The starting antibody Fv sat against a Fic family protein from Prosthecobacter sp., possibly a single domain of it, mainly through its heavy-chain loops.

Target sequence: MAATDQVGDQVSDQVKALLKCLAKQPLTALACMKKLGLAHRPTFRKNYLQPALDAGLIERTLPDKPNSSLQKYRHSAKP

Starting design: VH: EVQLQQSGPELVKPGASVKMSCKASGYDFELFGHHWVKQKPGQGLEWIGYILPFFEEIKYNEKFKGKATLTSDKSSSTAYMELSSLASEDSAVYYCARLYNPRNSNYWGQGTLVTVSA VL: NIMMTQSPSSLAVSAGEKVTMSCKSSQSVNSGSRERSTDAWYQQKPGQSPKLLIYWRKNRYSGVPDRFTGSGSGTDFTLTISSVQAEDLAVYYCHQGYEQVTFGGGTKLEIK

In silico complex, binder last:
Amino acid sequence: MAATDQVGDQVSDQVKALLKCLAKQPLTALACMKKLGLAHRPTFRKNYLQPALDAGLIERTLPDKPNSSLQKYRHSAKP
Amino acid sequence: EVQLQQSGPELVKPGASVKMSCKASGYDFELFGHHWVKQKPGQGLEWIGYILPFFEEIKYNEKFKGKATLTSDKSSSTAYMELSSLASEDSAVYYCARLYNPRNSNYWGQGTLVTVSA
Amino acid sequence: NIMMTQSPSSLAVSAGEKVTMSCKSSQSVNSGSRERSTDAWYQQKPGQSPKLLIYWRKNRYSGVPDRFTGSGSGTDFTLTISSVQAEDLAVYYCHQGYEQVTFGGGTKLEIK
């Protein structure tokens, strides 16, 4: 079974908080951190951003330019 | 494992309403969009709308506004569709589906047959 | 509304033959500024629910045989079956998920 067929049964409250930040529009990592009250980028990446990306719940708007200062994230649930 | 189990077939009279269910298991129900699709016998697929419980977001194909009403119950992980003012053109199989994750999170229920008979 | 126009509406071939069916969208179905399409191809065998074959132009869904290939560019999408098998008897639907979900009219594949 491909691992991507099985989204885990439990999604952390941290990931859910990130998803709420993205409800209306795509945001940069900095904007998300500001809304979440986070100052430490590695904590944001480890506990919020990467888990949400790994679960397929959010996606990059500029996947070919991973280090772009214009990079934003959006949730993947919309059609 | 992800499963979408739909309620059984319905035989209903014109003018009545019917409410069908789609019980989800194997995932965090509220975080995914749940789509409904109509298929008349021998015909193609027609999208009705979707509900995404986490954002309290519901979208309808304009053709089905006033005909279909989508709801959900987070505590039972169940999506519902109610069809009102039934007529013969509403006789169809109705599918619920999860179309959220482009990588491979595509799951379909087995369909609910609705037959409108005088 | 984005329309998805499928052709042909039906075709019949012998087992082992190559088939190609196409779908055209009335406008771009790419998400945002990137080249990620939101299209998909579904197979529906008689009496069954639709099953995903190809998503986002060329990606084969888990468990789909290698004989199924998706391709396309711009608003044109193609499903190819390199060597048709008897079990491939089905109606094939293209779909887009950019704004609202829209399905094509279907291509019925029959095996002689």
């Amino acid at each position: 079974m491909a691992a991507t067929d099985q989204v885990g049964d439990q999604v952390s409250d941290q990931v859910k908080a990130l998803l709420k930040c993205l409800a209306k529009q795509p945001l940069t990592a900095l904007a998300c951190m500001k809304k979440l009250g986070l100052a430490h980028r590695p904590t944001f990446r480890k506990n919020y951003l990467q888990p949400a990306l790994d679960a397929g719940l959010i996606e990059r708007t500029l996947p070919d330019k991973p280090n772009s200062s214009l990079q934003k994230y959006r949730h993947s649930a919309k059609p | 494992e992800v499963q979408l189990q739909q309620s059984g077939p319905e035989l209903v009279k014109p003018g009545a309403s019917v409410k069908m269910s789609c019980k989800a298991s194997g995932y965090d129900f509220e975080l995914f969009g749940h789509h409904w699709v109509k298929q008349k016998p021998g015909q193609g697929l027609e999208w009705i709308g979707y509900i995404l419980p986490f954002f309290e977001e519901i979208k309808y194909n304009e053709k089905f506004k006033g005909k279909a009403t989508l709801t959900s119950d987070k505590s039972s992980s169940t999506a519902y569709m109610e069809l009102s003012s039934l007529a013969s053109e509403d006789s169809a199989v109705y599918y619920c589906a999860r179309l959220y994750n482009p990588r491979n999170s595509n799951y379909w229920g087995q369909g609910t047959l609705v037959t409108v008979s005088a | 509304n984005i329309m998805m126009t499928q052709s042909p509406s039906s075709l019949a071939v012998s087992a082992g033959e190559k088939v190609t069916m196409s779908c055209k969208s009335s406008q771009s179905v790419n998400s945002g500024s990137r080249e990620r399409s939101t299209d998909a191809w579904y197979q529906q065998k008689p009496g069954q629910s639709p099953k995903l074959l190809i998503y986002w132009r060329k990606n084969r869904y888990s468990g789909v045989p290698d004989r199924f290939t998706g391709s396309g560019s711009g608003t044109d999408f193609t499903l190819t079956i390199s060597s048709v098998q008897a079990e491939d008897l089905a109606v094939y639907y293209c779909h887009q998920g950019y704004e609202q979900v829209t399905f094509g009219g279907g291509t019925k594949l029959e095996i002689k």

Numbering runs sequentially along each chain. Heavy-chain Phe54 and Phe55 covered the target's helical patch around Leu19, while heavy-chain Asp28 and Glu30 paired with target Lys16. Heavy-chain Tyr50 met the target's terminal Pro79, and light-chain Arg34 and Arg36 formed salt bridges with target Glu59. All structures and binding changes here are a computational model's predictions, not observations.

## Round 1: CDR-H1 and CDR-L1

Heavy-chain Gly33Pro came with light-chain Asn30Tyr, Ser33Ala and Glu35Ser. Of the old residues, only Ser33 reached the target, grazing its Thr61 and Leu62.

The variant was predicted to bind better and became the parent sequence for the next round. Pro33 rested against target Ala77, and the Ala33 backbone hydrogen-bonded to target Arg74; Tyr30 and Ser35 made no lasting contact. Proline may have stiffened its loop, though no swap could be credited alone.

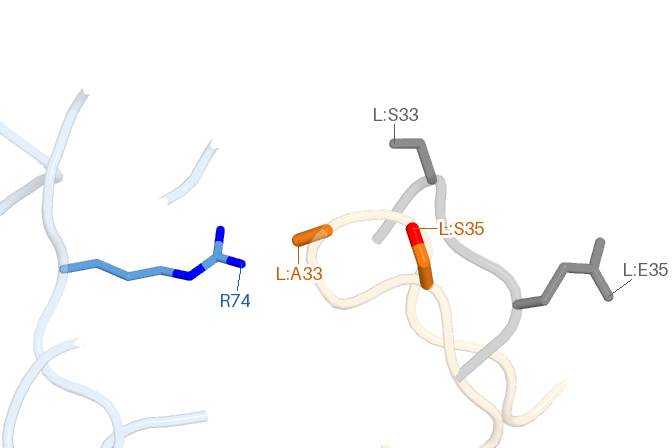
Light-chain Ser33Ala and Glu35Ser near target Arg74, with the old binder overlaid on the new pose, old side chains gray, new ones orange and target residues blue. Each close-up shows one of several predicted models, with close polar atoms joined by dashes; the discussion ignores those that don't recur across predictions.

## Round 2: Heavy-chain 52 and 55

The heavy-chain swaps were Leu52Tyr and Phe55Ile. Leu52 had brushed target Lys78, while Phe55 lay against target Leu19, Ala23, His75 and Lys78.

The modelled interface improved, and both were kept. Tyr52 lay along target His75 and Lys78 and hydrogen-bonded to the histidine, while Ile55 retained Ala23 and Lys78. Tyrosine's ring and hydroxyl probably suited this partly polar surface better than leucine.

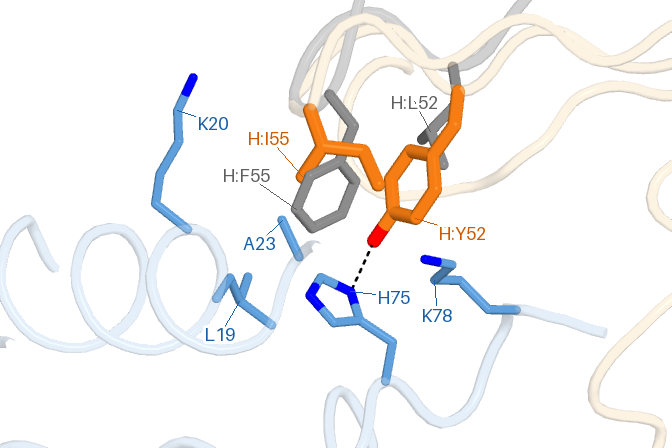
Heavy-chain Leu52Tyr and Phe55Ile beside target Ala23, His75 and Lys78.

## Round 3: Heavy-chain 50 and 104

Heavy-chain Tyr50Val replaced a ring touching target Pro79, and heavy-chain Asn104Ala removed an amide that no longer held the target.

The pair was predicted to be very harmful and was dropped. The model could not place the variant reliably. Aromatic rings stack well against proline, so losing tyrosine was the likelier cause.

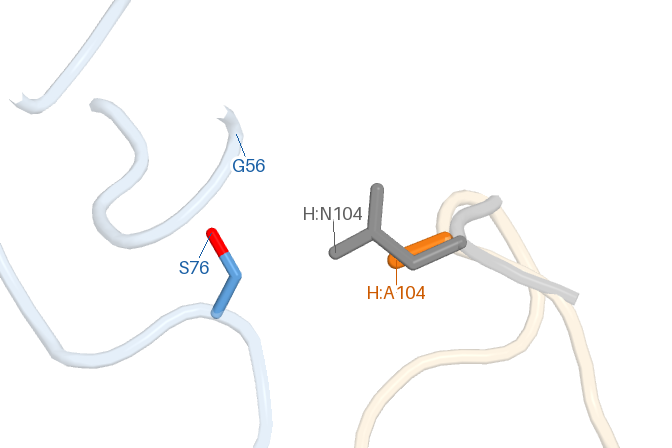
Heavy-chain Asn104Ala near target Gly56 and Ser76, overlaid on the parent's pose.

## Round 4: CDR-L3

Light-chain Gly97Ser and Tyr98His changed residues that only skimmed target Pro79.

These swaps were predicted to be harmless but no help, so the parent sequence stayed. Ser97 still only skimmed the proline and His98 made no lasting contact, suggesting that little was gained or lost.

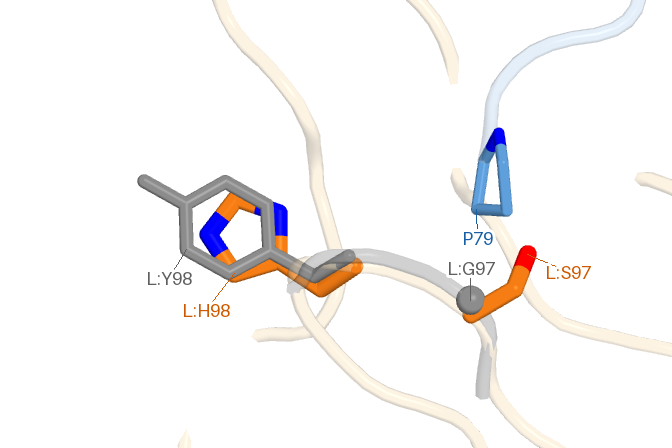
Light-chain Gly97Ser and Tyr98His near target Pro79.

## Round 5: Heavy-chain 28 and 54

Heavy-chain Asp28Ile accompanied Phe54Leu. Asp28 had by now lost its hold on the target; Phe54 covered target Lys16, Leu19 and Lys20, with a backbone hydrogen bond to Lys20.

Predicted to bind better, this variant became the parent sequence. Ile28 settled against target Asp9, Gln10 and Val11, and Leu54 covered the same helical patch without the hydrogen bond. Trading an idle charge for nonpolar contact plausibly helped.

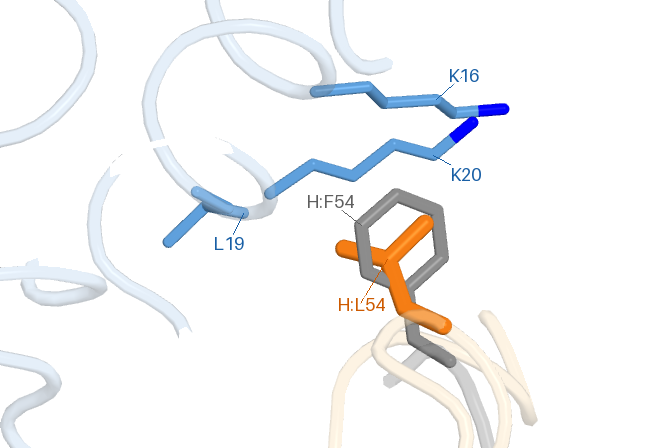
Heavy-chain Phe54Leu against target Lys16, Leu19 and Lys20.

## Round 6: CDR-L3 again

Light-chain Gly97Asp and Tyr98Ile revisited the residues at the edge of target Pro79.

The modelled interface improved, and both swaps were carried forward. Asp97 pressed against the proline, while Ile98 stayed clear. Heavy-chain Arg103 and light-chain Ser35 gained hydrogen bonds to the target backbone at Asp54 and Thr61, respectively, although light-chain Arg34 lost its salt bridge. The benefit may have been partly indirect.

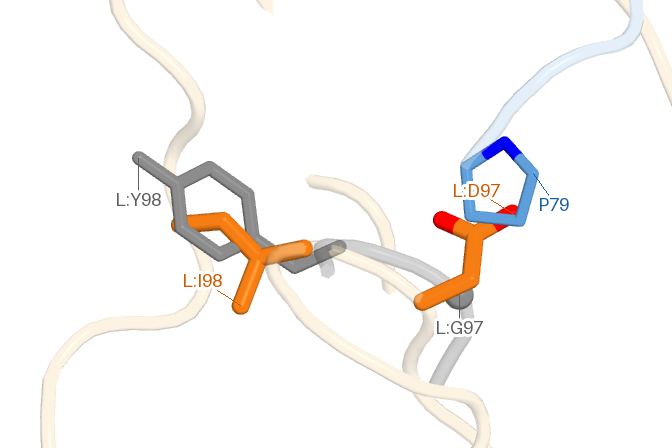
Light-chain Gly97Asp and Tyr98Ile beside target Pro79.

## Round 7: Heavy-chain 52 and light-chain 34

Heavy-chain Tyr52Arg altered the hydrogen-bond partner of target His75. Light-chain Arg34Val removed a side chain touching target Pro79 and the like-charged Arg74.

The variant was predicted to bind far worse and was discarded. No dependable pose emerged. Arginine may have been unwelcome beside target Lys78, and valine may have been too short to replace Arg34's contacts.

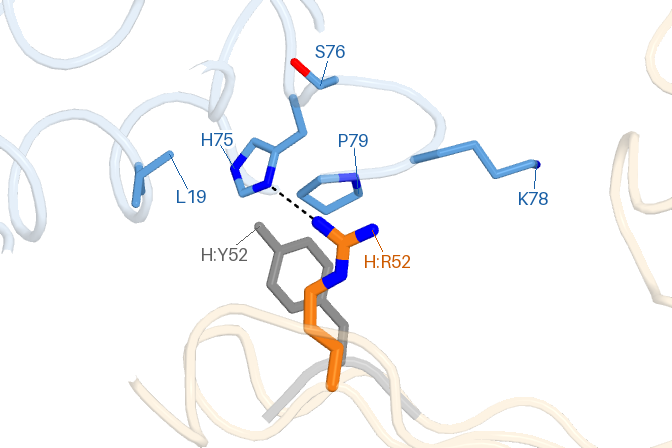
Heavy-chain Tyr52Arg near target His75 and Lys78.

## Round 8: Heavy-chain 31 and 50

Heavy-chain Leu31Tyr enlarged a residue nestled against target Val11 and Leu57, while heavy-chain Tyr50Met replaced the ring at target Pro79.

The modelled interface deteriorated sharply, leaving the docking uncertain, and neither swap was kept. Tyrosine may have crowded leucine's nonpolar niche, or flexible methionine may have been a poor substitute for a flat ring.

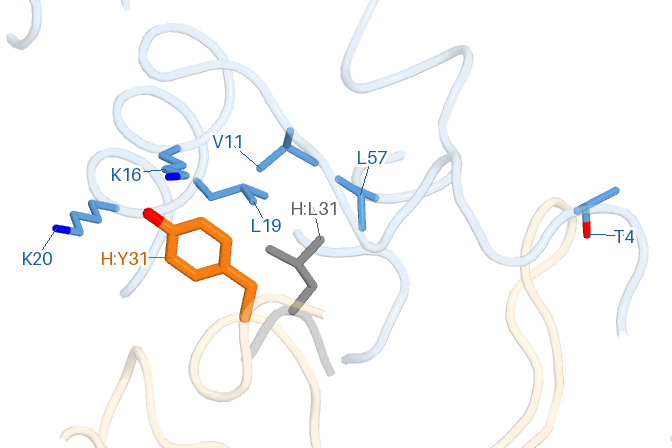
Heavy-chain Leu31Tyr near target Val11, Leu19 and Leu57.

## Round 9: Across both chains

Heavy-chain Ile28Asn, His35Leu and Glu57Thr joined light-chain Arg36His. Ile28 had touched target Asp9 and Gln10, and His35 had grazed target Pro79. Glu57 and Arg36 had formed salt bridges with target Lys78 and Glu59, respectively.

Predicted to be very harmful, the set was rejected. The binder shifted, Asn28 hydrogen-bonded to the backbone of target Gly8, and the other new residues made no lasting contact. Losing those salt bridges probably mattered, even though light-chain Arg34 regained target Glu59.

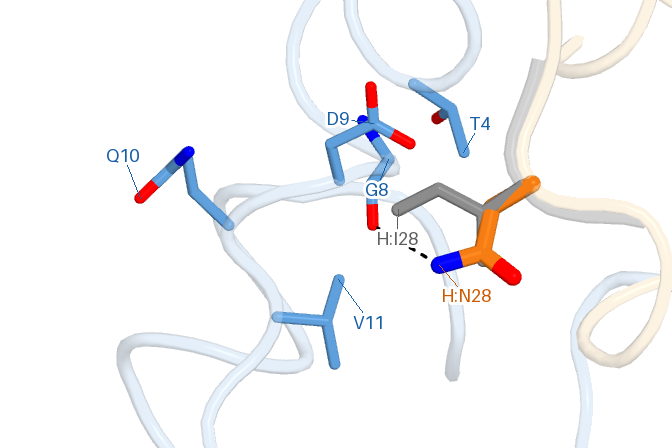
Heavy-chain Ile28Asn near target Gly8, Asp9 and Gln10.

## Round 10: Heavy-chain 32 and 55

Heavy-chain Phe32Ser and Ile55Trp came next. Phe32 had lightly touched target Thr4, Leu57 and Ala77; Ile55 sat among target Lys20, Ala23, His75 and Lys78.

This variant was predicted to bind much worse and was set aside, with no trustworthy pose. Tryptophan may have overfilled its site, or Phe32 may have been supporting its own loop.

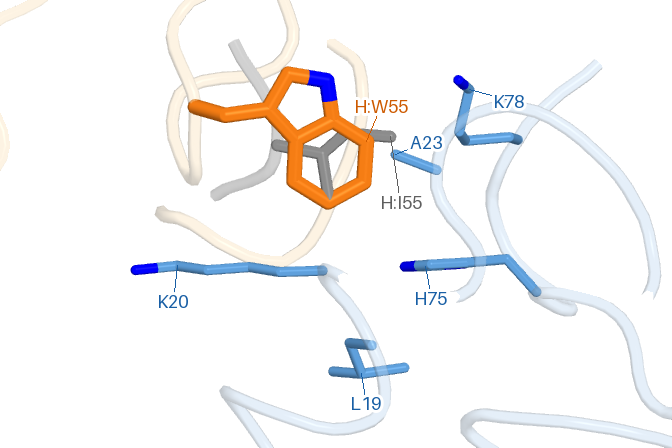
Heavy-chain Ile55Trp among target Lys20, Ala23, His75 and Lys78.

## Round 11: Three loops

Heavy-chain Glu30Trp, His35Met and Asn101Met were combined with light-chain Ala33His. Glu30 had paired with target Lys16, and Asn101 had touched target Ala77. His35 had grazed target Pro79, and Ala33 had brushed target Thr61 and Arg74.

The modelled interface deteriorated greatly, and the parent sequence stood. The antibody docked differently, with Trp30 on target Gly8 and Leu19, Met101 on target Lys24 through Pro26, and Met35 and His33 unengaged. Added bulk and the lost salt bridge may have disfavored the earlier arrangement.

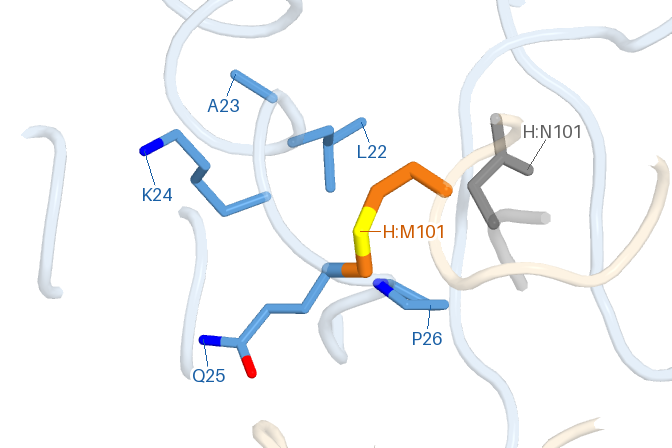
Heavy-chain Asn101Met near target Lys24, Gln25 and Pro26, with the old binder overlaid on the new pose.

## Round 12: Heavy-chain 55 and light-chain 97

Heavy-chain Ile55Val shortened the side chain spanning target Lys20, Ala23, His75 and Lys78. Light-chain Asp97Trp enlarged the one against target Pro79.

The pair was predicted to be harmful and was not retained. Val55 lost target His75 and Lys78, while Trp97 spread over target Ala77 through Pro79. Valine was probably too short, and tryptophan's broader contact did not rescue the variant.

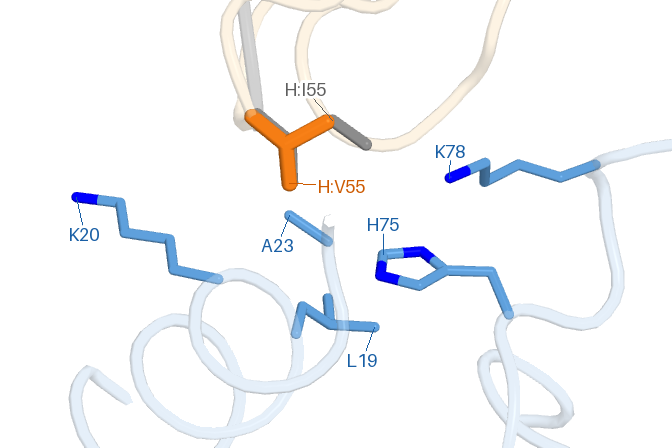
Heavy-chain Ile55Val near target Lys20, Ala23, His75 and Lys78.

## Round 13: CDR-H1

Heavy-chain Glu30Asp shortened the acid paired with target Lys16, and heavy-chain Pro33Phe replaced the residue against target Ala77.

The result was predicted to bind worse, so both were dropped. Asp30 lost the salt bridge, apparently lacking the reach. Phe33 contacted target His75 and Ala77 through Pro79 but may have crowded heavy-chain Tyr52, which lost its hydrogen bond.

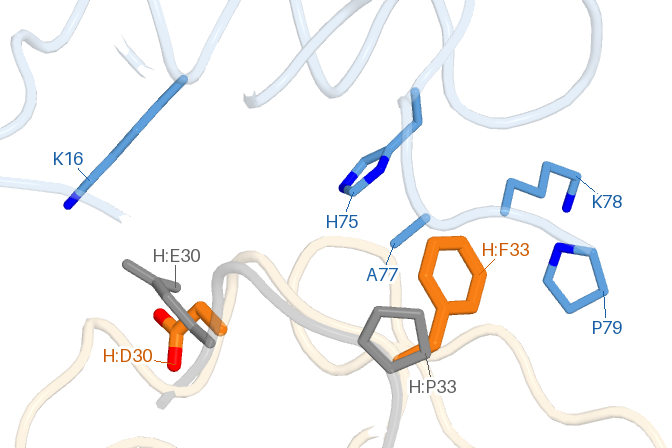
Heavy-chain Glu30Asp and Pro33Phe near target Lys16, His75 and Ala77.

## Round 14: Across the heavy-chain loops

The heavy-chain swaps were Tyr27Asp, Pro33Asn, Tyr50Phe and Tyr107Asn. Tyr27 and Tyr107 had skimmed the target around Asp5, while Pro33 and Tyr50 met target Ala77 and Pro79, respectively.

The modelled interface deteriorated severely, and the set was abandoned. The pose was too uncertain to interpret. Phenylalanine preserved the ring at position 50, so the missing hydroxyl or any of the other swaps could have been responsible.

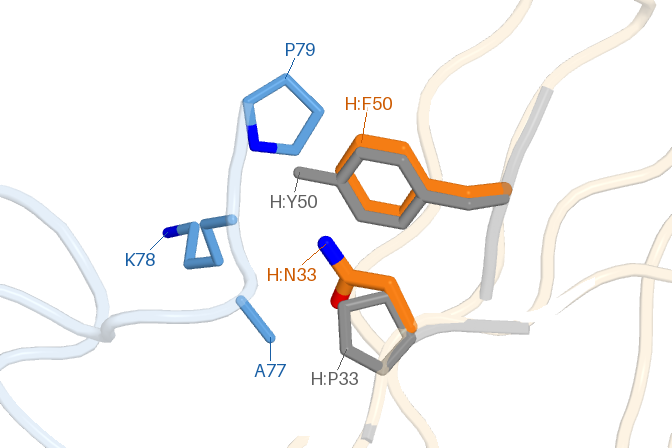
Heavy-chain Pro33Asn and Tyr50Phe near target Ala77 and Pro79, overlaid on the parent's pose.

## Round 15: Heavy-chain 32 and 50

Heavy-chain Phe32Ser and Tyr50Gln removed rings that had, respectively, grazed target Thr4, Leu57 and Ala77 and rested against target Pro79.

The variant was predicted to bind far worse and was not adopted. The pose shifted, and neither new residue held the target. The rings may have helped seat the binder, although neither was ever changed alone.

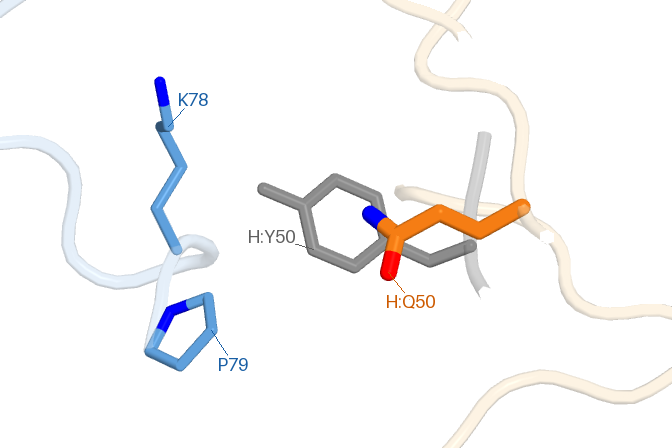
Heavy-chain Tyr50Gln near target Lys78 and Pro79.

## What this target wants

The best design came from round 6 and carried the swaps of rounds 1, 2, 5 and 6. It was predicted to bind far better than the start, with a confidently modelled interface.

Final design: VH: EVQLQQSGPELVKPGASVKMSCKASGYIFELFPHHWVKQKPGQGLEWIGYIYPLIEEIKYNEKFKGKATLTSDKSSSTAYMELSSLASEDSAVYYCARLYNPRNSNYWGQGTLVTVSA VL: NIMMTQSPSSLAVSAGEKVTMSCKSSQSVYSGARSRSTDAWYQQKPGQSPKLLIYWRKNRYSGVPDRFTGSGSGTDFTLTISSVQAEDLAVYYCHQDIEQVTFGGGTKLEIK

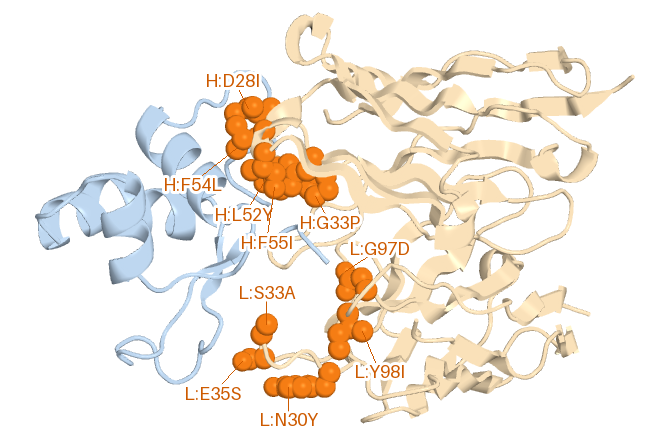
The final complex, with the target pale blue, the binder pale orange and side chains that differ from the start as orange spheres.

The predictions favored medium-sized aliphatic side chains at heavy-chain 28, 31, 54 and 55, covering the target around Gln10, Val11, Leu19 and Ala23. Along the target's tail, from His75 to Pro79, they favored heavy-chain Pro33, Tyr50 and Tyr52, with light-chain Asp97 alongside. Long charged side chains completed the fit: heavy-chain Glu30, Glu57 and Arg98 paired with target Lys16, Lys78 and Asp5, and light-chain Arg36 with target Glu59.

The predictions argued against replacing heavy-chain Tyr50 or Phe32, shortening salt-bridge partners, trimming heavy-chain Ile55, or putting large rings at heavy-chain 31, 33 or 55 or light-chain 97. Because swaps always came in groups, each of these preferences remains an inference.